The target was human RUSC1, an accessory subunit of the AP-4 complex. Its site combined helices with strands and loops, and presented a mixture of charged, polar and hydrophobic side chains.

Target sequence: DVGHLVLTTLCPALHALVADGLKPFRKDLITGQRRSSPWSVVEASVKPGSSTRSLGTLYSQVSRLAPLSSSRSRFHAFILGLLNTKQLELWFSSLQEDAGLLSLLYLPTGFFSLARGGCPSLSTELLLLLQPLSVLTFHLDLLFE

Starting antibody Fv: VH: QVQLVQSGAEVKKPGSSVKVSCKASGYTFTDYWIHWVRQAPGQGLEWMGVINPRGGSTDYNQRFKGRVTITADESTSTAYMELSSLRSEDTAVYYCARDEYDEGWYFDLWGQGTLVTVSS VL: DIVMTQTPLSLSVTPGQPASISCRSSQSLLYYEGYTYLHWYLQKPGQSPQLLIYEVSNRFSGVPDRFSGSGSGTDFTLKISRVEAEDVGVYYCMQSIYFPLTFGQGTKLEIK

Predicted structure:
């Protein structure tokens, strides 16, 4: 079914993409350096000062789902939620536009750093691939595994 | 079989360098980070650093002050740890360990360890 | 650096009796939304460390149910309900959320 296809193909692909060139630790001025993961990129992307408040609502929803016991499951649930709310392209475009955040989280050779700098066609290609998913209607269970 | 296999024991003189390899098999190398941990004789465990094999990003324990370099080769599924300017205090067993960076951040698989002896 | 302090450093136990090992961190290990990245490893004589308990209380695959973990914040405990001869070795706690990753100094378990 559609939920199975999304969980077995799209979510792992996007997880790997977000992980590309990710620094092992990120700076947090209050608590020092912390471990990085694709889920921590989601967390950083929705902090105050980010461009999209509705993504913060989804983040809070996913964060409170008690059965999700791993960062990977939370990342997958966030992607499912983005599909349900037609915000997948929005999240990726917002992330790619945040130069300060990208320099904090990623090496210059990571996908998002390259997409912003030396290889801007990567950004265009990603968003074109994601655009059809933003117009389709999904009703996916966020606890689906 | 899922495993991390390290290179063999080494005897080194002070001031030289050592490079230990850690070959992964039975799993997708780039889905896990590789950490290096050492253990001096009769002592506890000391974390040295970590590499994200996807892209080569690293972080190091500052106690080593730039003497440690961790690298990874995706094509051979092998991580390397090089420790330079060796001192007798660097005599230890060096372990690699994998970390599913998204799943609880614990080491679920360890290499067998590589004894490095530094003596004149 | 986060200091992980284990007590006792050495423990001699009669087979069949319980054992308890304490681990205290110098700062709270509570991560966002209640997750705590405190783990326990056993290093049997002559072997590499092996994972026993992850995230405070979850037993790793293949670990007997006589092992259990508990605690929160800064205070954590590993318990063995009935010690067996194969449990001999050094037990380490580790925190894995803050740079640099740090281990407790180890607790040696012996059979008397």
């Amino acid at each position: 079914d559609v939920g199975h296809l999304v969980l077995t193909t799209l979510c792992p692909a996007l997880h790997a993409l977000v992980a590309d060139g990710l620094k092992p630790f990120r700076k947090d001025l209050i608590t020092g350096q912390r471990r990085s993961s694709p889920w921590s990129v989601v967390e950083a992307s929705v902090k105050p000062g980010s461009s999209t408040r509705s993504l913060g609502t989804l983040y809070s929803q996913v964060s409170r789902l008690a059965p999700l016991s791993s960062s990977r499951s939370r990342f997958h649930a966030f992607i499912l939620g983005l599909l349900n709310t037609k915000q997948l392209e929005l999240w990726f475009s917002s992330l790619q536009e945040d130069a300060g955040l990208l320099s904090l989280l990623y090496l210059p050779t990571g996908f998002f750093s390259l997409a912003r700098g030396g290889c801007p066609s990567l950004s265009t290609e990603l968003l074109l691939l994601l655009q059809p998913l933003s117009v389709l209607t999904f009703h996916l269970d966020l606890l689906f595994e | 079989q899922v495993q991390l296999v390290q290179s063999g024991a080494e005897v080194k003189k002070p001031g030289s360098s050592v490079k230990v390899s850690c070959k992964a098999s039975g799993y997708t190398f780039t889905d896990y980070w590789i950490h290096w941990v050492r253990q001096a004789p009769g002592q506890g465990l000391e974390w040295m650093g970590v590499i994200n094999p996807r892209g080569g990003s690293t972080d190091y324990n500052q106690r080593f002050k730039g003497r440690v370099t961790i690298t990874a080769d995706e094509s051979t599924s092998t991580a390397y740890m090089e420790l330079s300017s060796l001192r007798s205090e660097d005599t230890a067993v060096y372990y690699c360990a994998r970390d599913e960076y998204d799943e609880g951040w614990y080491f679920d698989l360890w290499g067998q360890g590589t004894l490095v002896t530094v003596s004149s | 650096d986060i200091v992980m302090t284990q007590t006792p450093l050495s423990l001699s136990v009669t087979p069949g009796q319980p054992a308890s090992i304490s681990c205290r961190s110098s700062q709270s290990l509570l991560y966002y939304e209640g997750y705590t990245y405190l783990h326990w490893y056993l290093q049997k004589p002559g072997q590499s460390p092996q994972l026993l308990i992850y995230e405070v209380s979850n037993r790793f695959s293949g670990v007997p149910d006589r092992f259990s973990g508990s605690g929160s914040g800064t205070d954590f405990t590993l318990k063995i309900s009935r010690v067996e001869a194969e449990d001999v070795g050094v037990y380490y706690c580790m925190q894995s959320i803050y740079f640099p990753l740090t281990f407790g100094q180890g607790t040696k378990l012996e059979i008397k």

Residues are numbered sequentially along each chain, not by an antibody scheme. Nothing was assayed: all structures and effects on binding were computed predictions. The starting design, which could not be placed reliably on the target, served as the first baseline, meaning the best design so far.

## Variant 1: CDR-H2 and CDR-L3

Heavy-chain V50I was paired with light-chain S96G; neither original residue had assignable contacts. Against the baseline, the pair likely tied on predicted binding. The complex remained just as poorly defined, and neither change was kept.

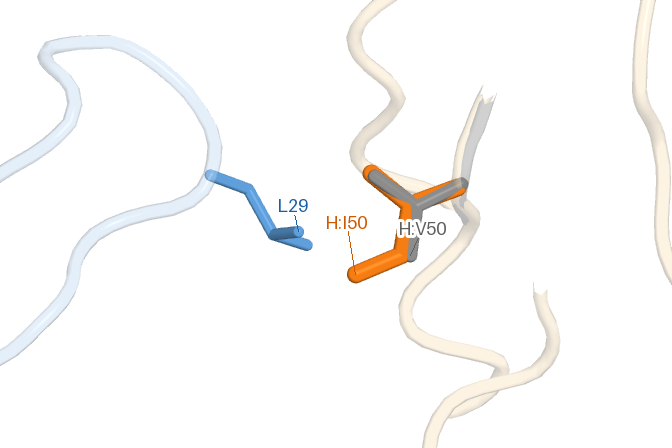
Heavy-chain V50I near target Leu29, with the old binder overlaid on the new pose (old side chain gray, new orange, target blue). Each close-up shows one of several predicted models, with close polar atoms joined by dashes; some don't hold up in repeat predictions, and the text doesn't count them.

## Variant 2: Both CDR3 loops

Heavy-chain W105Q and light-chain F99M replaced two aromatic residues whose contacts were likewise unknown. The predicted affinity far exceeded that of the baseline. A defined complex emerged, with heavy-chain Gln105 against target Arg35 and light-chain Met99 against target Phe25 and Gln33. Flexible side chains may have eased the fit, although neither change was tested alone. Both were carried forward.

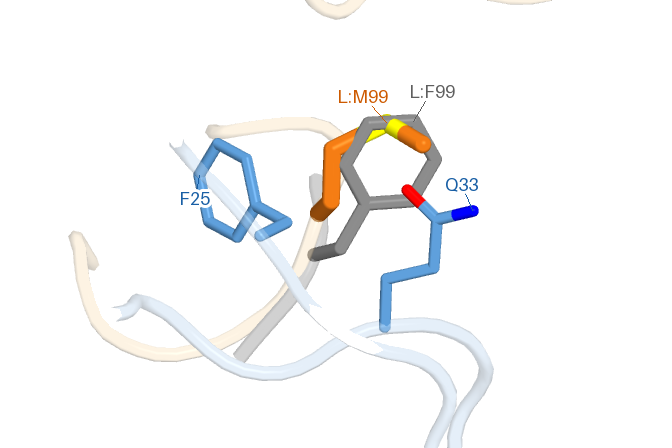
Light-chain F99M with target Phe25 and Gln33.

## Variant 3: Four loops

The changes were heavy-chain G55F/E103S and light-chain E33Y/Y35E/M99H. Heavy-chain Gly55 had grazed target Gly21, Leu107 and Thr109, while Glu103 had rested on target Ser70. Light-chain Glu33 and Tyr35 had hydrogen-bonded to target Tyr59 and Arg74, respectively, and Met99 had met target Phe25 and Gln33.

The outcome for predicted binding was a large decline. No reliable placement remained, and the baseline stood. Crowding at heavy-chain position 55 or lost hydrogen bonds may have outweighed any relief of repulsion between light-chain Glu33 and target Glu43.

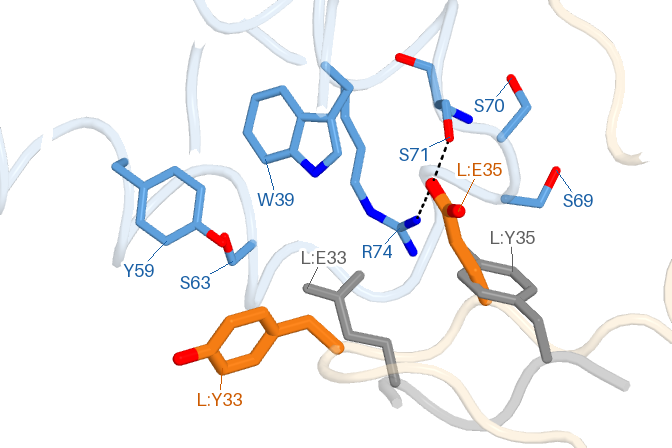
Light-chain E33Y/Y35E with target residues including Tyr59, Ser63 and Arg74.

## Variant 4: Polar heavy-chain residues

Heavy-chain N52Y/R54M/D102V altered three contact residues. Asn52 had hydrogen-bonded to the target backbone at Ala19 and Leu22, and Arg54 had lain against target Ala16, Ala19 and Asp20. Asp102 had hydrogen-bonded to target His15 and formed a salt bridge with target Arg72.

The binder bearing these changes greatly underperformed the baseline in the predictions and was discarded. It had no dependable pose, plausibly because the more hydrophobic replacements could not reproduce those polar bonds.

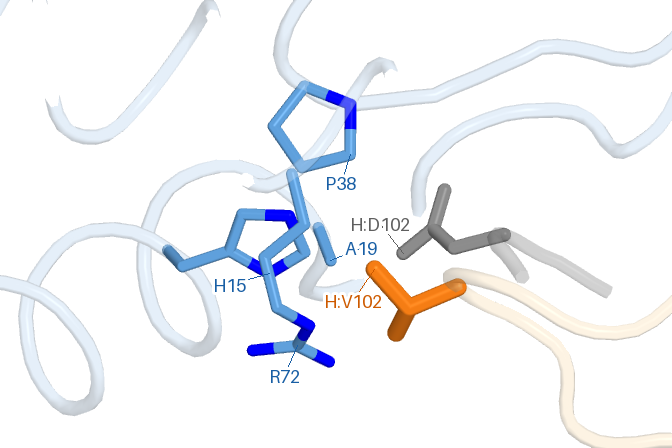
Heavy-chain D102V with target His15, Ala19, Pro38 and Arg72, the old binder overlaid on the new pose.

## Variant 5: CDR-H3 and CDR-L3

Heavy-chain E103S/Q105W accompanied light-chain S96G/I97T/M99Y. Heavy-chain Gln105 and light-chain Ile97 had contacted target Arg35, which light-chain Ser96 only brushed. Heavy-chain Glu103 had touched target Ser70, and light-chain Met99 target Phe25 and Gln33.

This variant won on predicted affinity and became the baseline. Light-chain Gly96 gained a hydrogen bond from its backbone to target Arg35, and Thr97 preserved an existing backbone bond there. Light-chain Tyr99 kept methionine's partners and added a backbone-to-backbone bond with target Gln33. Heavy-chain Trp105 lay against target Arg35, while Ser103 made no lasting contact. The extra backbone bonds may explain the collective gain.

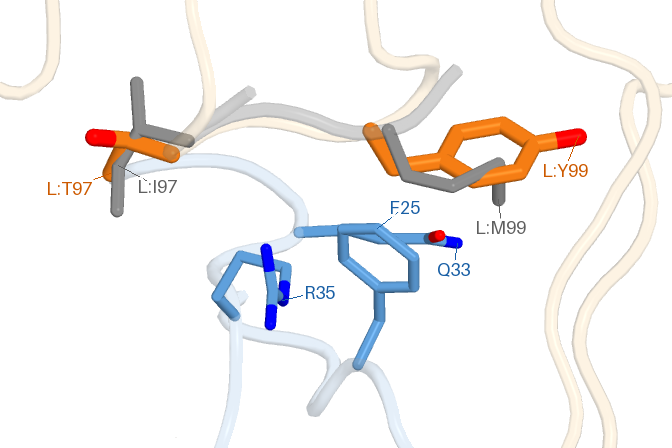
Light-chain I97T/M99Y with target Phe25, Gln33 and Arg35.

## Variant 6: CDR-H1, CDR-H2 and CDR-L2

Heavy-chain H35E/V50I was combined with light-chain E55Y. Of the old residues, only Val50 had a steady contact, with target Pro24. Against the baseline, the set likely tied on modelled binding and was not kept.

Heavy-chain Glu35 formed a salt bridge with target Arg35, and Ile50 extended its packing to target Phe25 and Arg35. Light-chain Tyr55 remained unengaged. Heavy-chain Trp33 lost contact with target Ser36, perhaps offsetting the gains.

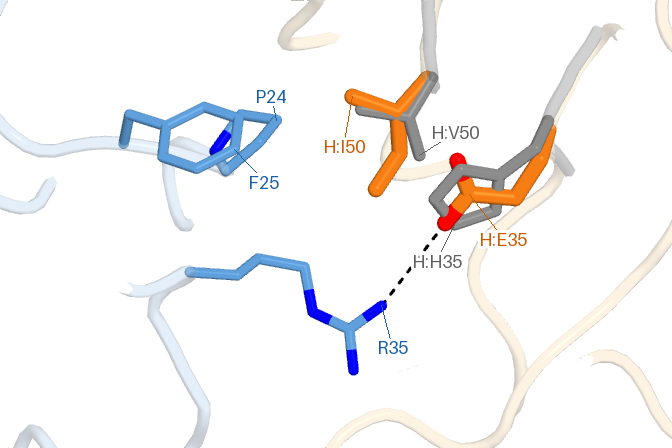
Heavy-chain H35E/V50I with target Pro24, Phe25 and Arg35.

## Variant 7: Three heavy-chain loops

Heavy-chain H35E/V50I/G104S joined the same pair to a change at Gly104, which had no stable target partner. The computed affinity roughly equalled that of the baseline, which was retained. Ser104 also found no partner. Heavy-chain Glu35 and Asp59 gained salt bridges to target Arg35 and Lys27, but heavy-chain Glu100 lost its bridge to target Arg72, suggesting a trade among charge pairs.

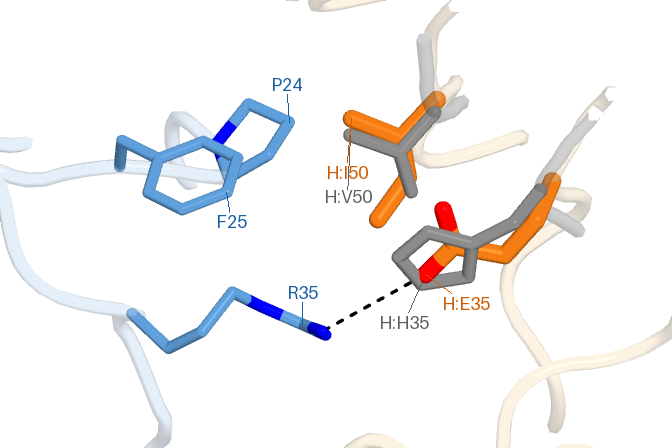
Heavy-chain H35E/V50I beside target Pro24, Phe25 and Arg35.

## Variant 8: The heavy-chain pair alone

Heavy-chain H35E/V50I by itself replaced the unengaged His35 and the valine touching target Pro24. The outcome for predicted binding was essentially no change, so the baseline stayed. The bridge to target Arg35 and the contact with target Phe25 reappeared, and the bridge to target Arg72 again vanished. An added salt bridge need not pay, since charged groups give up water to form one.

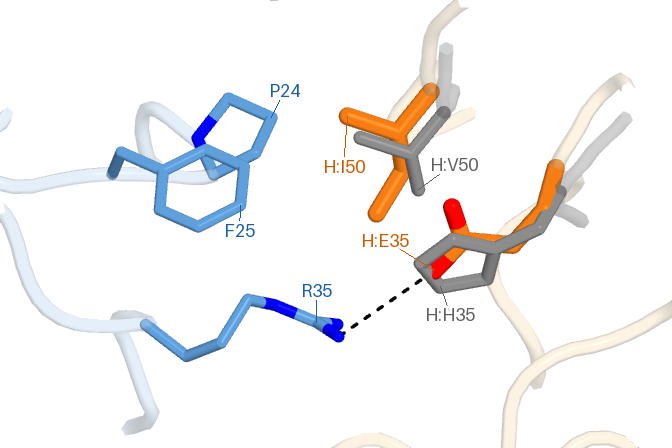
Target Pro24, Phe25 and Arg35 around heavy-chain H35E/V50I.

## Variant 9: Closely related side chains

Heavy-chain V50I/D99E came with light-chain Q27E. Val50 had touched target Pro24, Asp99 had formed a salt bridge with target Arg35, and Gln27 had no steady contact. In the predictions, this binder far outperformed the baseline and replaced it.

Ile50 and Glu99 kept the same partners, and Glu27 acquired none. Heavy-chain Asp102, however, gained packing against target Pro38 and hydrogen bonds to target Ser37 and the Trp39 backbone, while heavy-chain Tyr101 left target His15. The longer Glu99 may have let CDR-H3 settle differently while holding its bridge, though its contribution was not isolated.

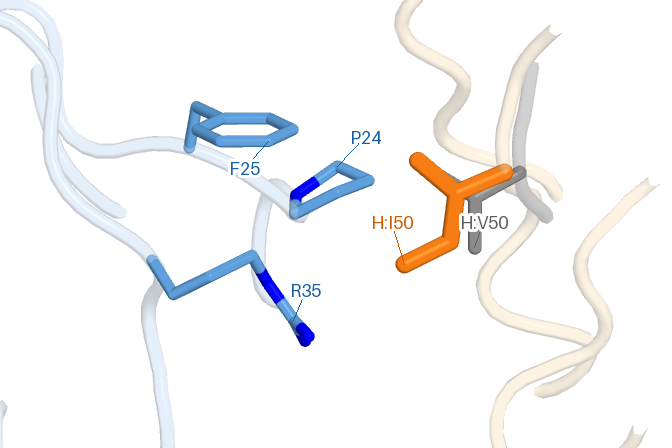
Heavy-chain V50I with target Pro24, Phe25 and Arg35.

## Variant 10: Two tyrosines

Heavy-chain Y101K replaced a ring lying on target Ala19 and Pro38, and light-chain Y99S replaced one on target Phe25 and Gln33. The variant lost heavily to the baseline on predicted affinity and was dropped.

Lys101 bonded through its backbone to target Arg72 but lacked the ring's packing. Ser99 kept the Phe25 contact and backbone bond, yet no longer packed against Gln33. Lost aromatic surface was a likely cause, perhaps compounded by positive charge near an arginine.

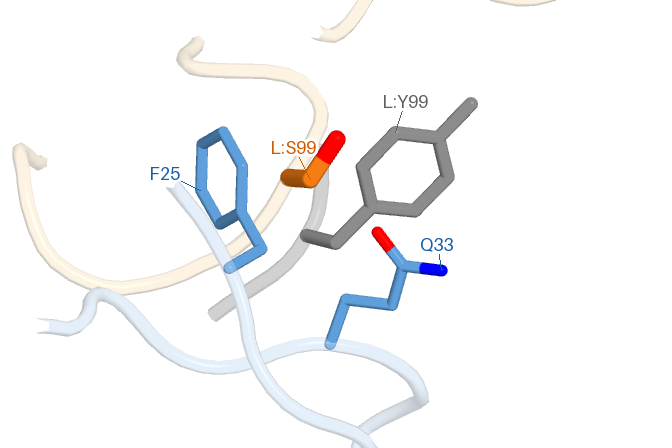
Light-chain Y99S with target Phe25 and Gln33.

## Variant 11: Charges in the CDR1 loops

Heavy-chain T30K/H35E was joined by light-chain E27Q. His35 had brushed target Arg35, while the other two had no persistent contacts. Against the baseline, the set likely lost on predicted binding, with some doubt, and was not adopted. Glu35 bridged to target Arg35 and the others stayed unengaged, so the contacts did not explain the result.

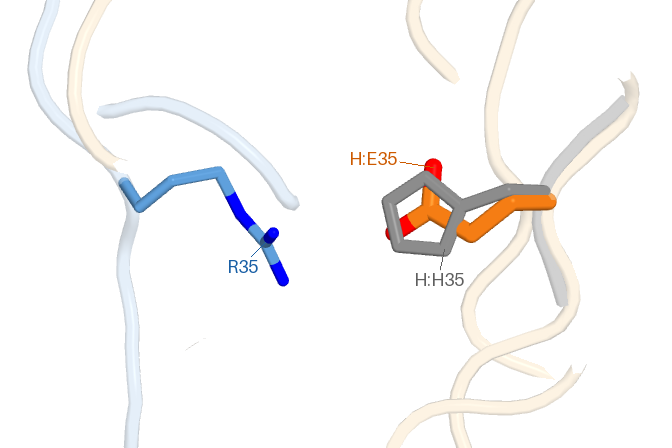
Heavy-chain H35E with target Arg35.

## Variant 12: Around target Arg35

Heavy-chain H35E was next combined with light-chain E27Q/L101I. Leu101 had rested against target Phe25 and Arg35. The expected affinity about equalled that of the baseline, which remained in place. Ile101 touched only Phe25, a loss that the Glu35 salt bridge to Arg35 may have balanced.

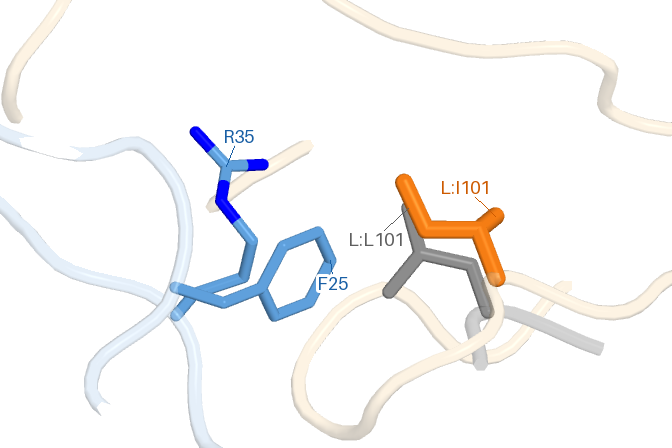
Light-chain L101I with target Phe25 and Arg35.

## Variant 13: Position 99 in each chain

The changes were heavy-chain E99D and light-chain E27Q/Y99F. Glu99 had paired with target Arg35, Tyr99 had contacted target Phe25 and Gln33, and Glu27 had been free. The predicted outcome for binding was a steep decline, and the baseline was kept.

The pose shifted. Heavy-chain Asp99 made no salt bridge, and Asp102 lost target Ser37, Pro38 and Trp39. Light-chain Phe99 retained its packing but lacked the backbone bond to target Gln33. Because E27Q had also appeared in a tie, the position 99 changes were the likelier causes. Aspartate had reached Arg35 in earlier designs, so its shortness alone was not a full explanation.

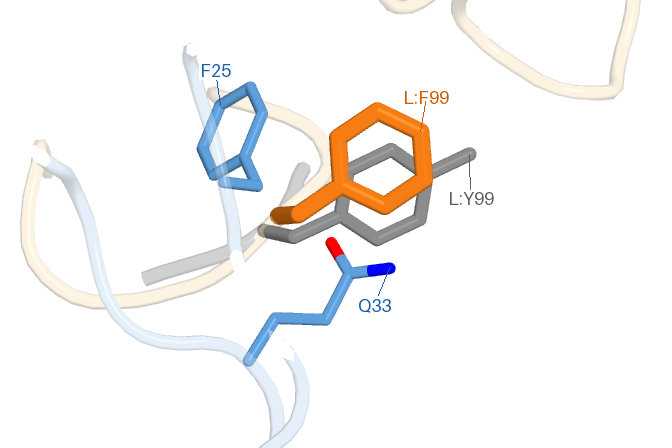
Light-chain Y99F with target Phe25 and Gln33.

## Variant 14: Two glutamates

Heavy-chain H35E was paired with light-chain L30E. His35 had lightly touched target Arg35, and Leu30 had no regular target contact. This binder was predicted to underperform the baseline and was set aside.

Glu35 made its usual bridge. Target Glu43 switched its hydrogen bond from light-chain Tyr31 to Tyr32, light-chain Glu33 left target Ser63, and heavy-chain Trp105 lost its bond to the target Ser36 backbone. Leu30 may have helped to hold CDR-L1 in shape.

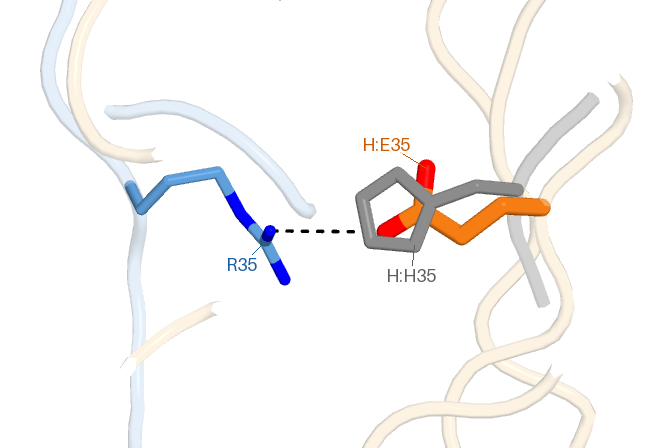
Heavy-chain H35E beside target Arg35.

## What the predictions favored

The best design overall was variant 9, predicted to bind far better than the start. It carried heavy-chain V50I/D99E/E103S and light-chain Q27E/S96G/I97T/F99Y.

Final sequence: VH: QVQLVQSGAEVKKPGSSVKVSCKASGYTFTDYWIHWVRQAPGQGLEWMGIINPRGGSTDYNQRFKGRVTITADESTSTAYMELSSLRSEDTAVYYCAREEYDSGWYFDLWGQGTLVTVSS VL: DIVMTQTPLSLSVTPGQPASISCRSSESLLYYEGYTYLHWYLQKPGQSPQLLIYEVSNRFSGVPDRFSGSGSGTDFTLKISRVEAEDVGVYYCMQGTYYPLTFGQGTKLEIK

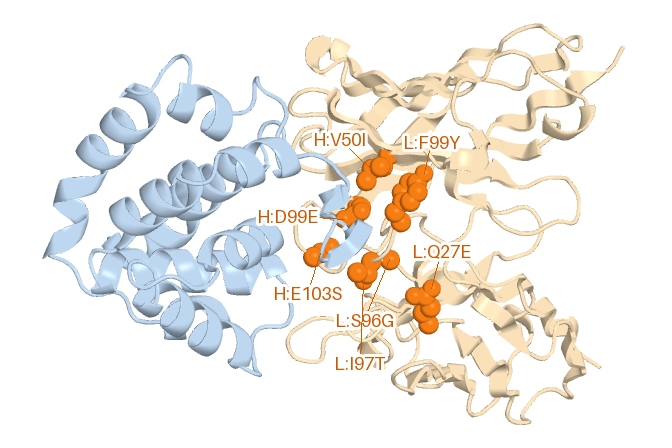
The final complex, with the target pale blue, the binder pale orange and side chains differing from the start as orange spheres.

The predictions favored surrounding target Arg35 with a glutamate at heavy-chain 99, the ring of heavy-chain Trp105 and the backbone of light-chain Thr97. They favored tyrosines at light-chain 99, against target Phe25 and Gln33, and at heavy-chain 101, against target Ala19 and Pro38. An aliphatic residue at heavy-chain 50 covered target Pro24. Hydrogen bonds came from the short polar heavy-chain Asn52 and Asp102, and from CDR-L1 tyrosines facing target Arg34, Glu43 and Arg74.

The combinations to avoid were those that made the polar anchors hydrophobic, removed interface tyrosines or put a charge at light-chain 30. A further acid facing target Arg35, at heavy-chain 35, formed a salt bridge every time, yet no variant carrying it improved predicted binding.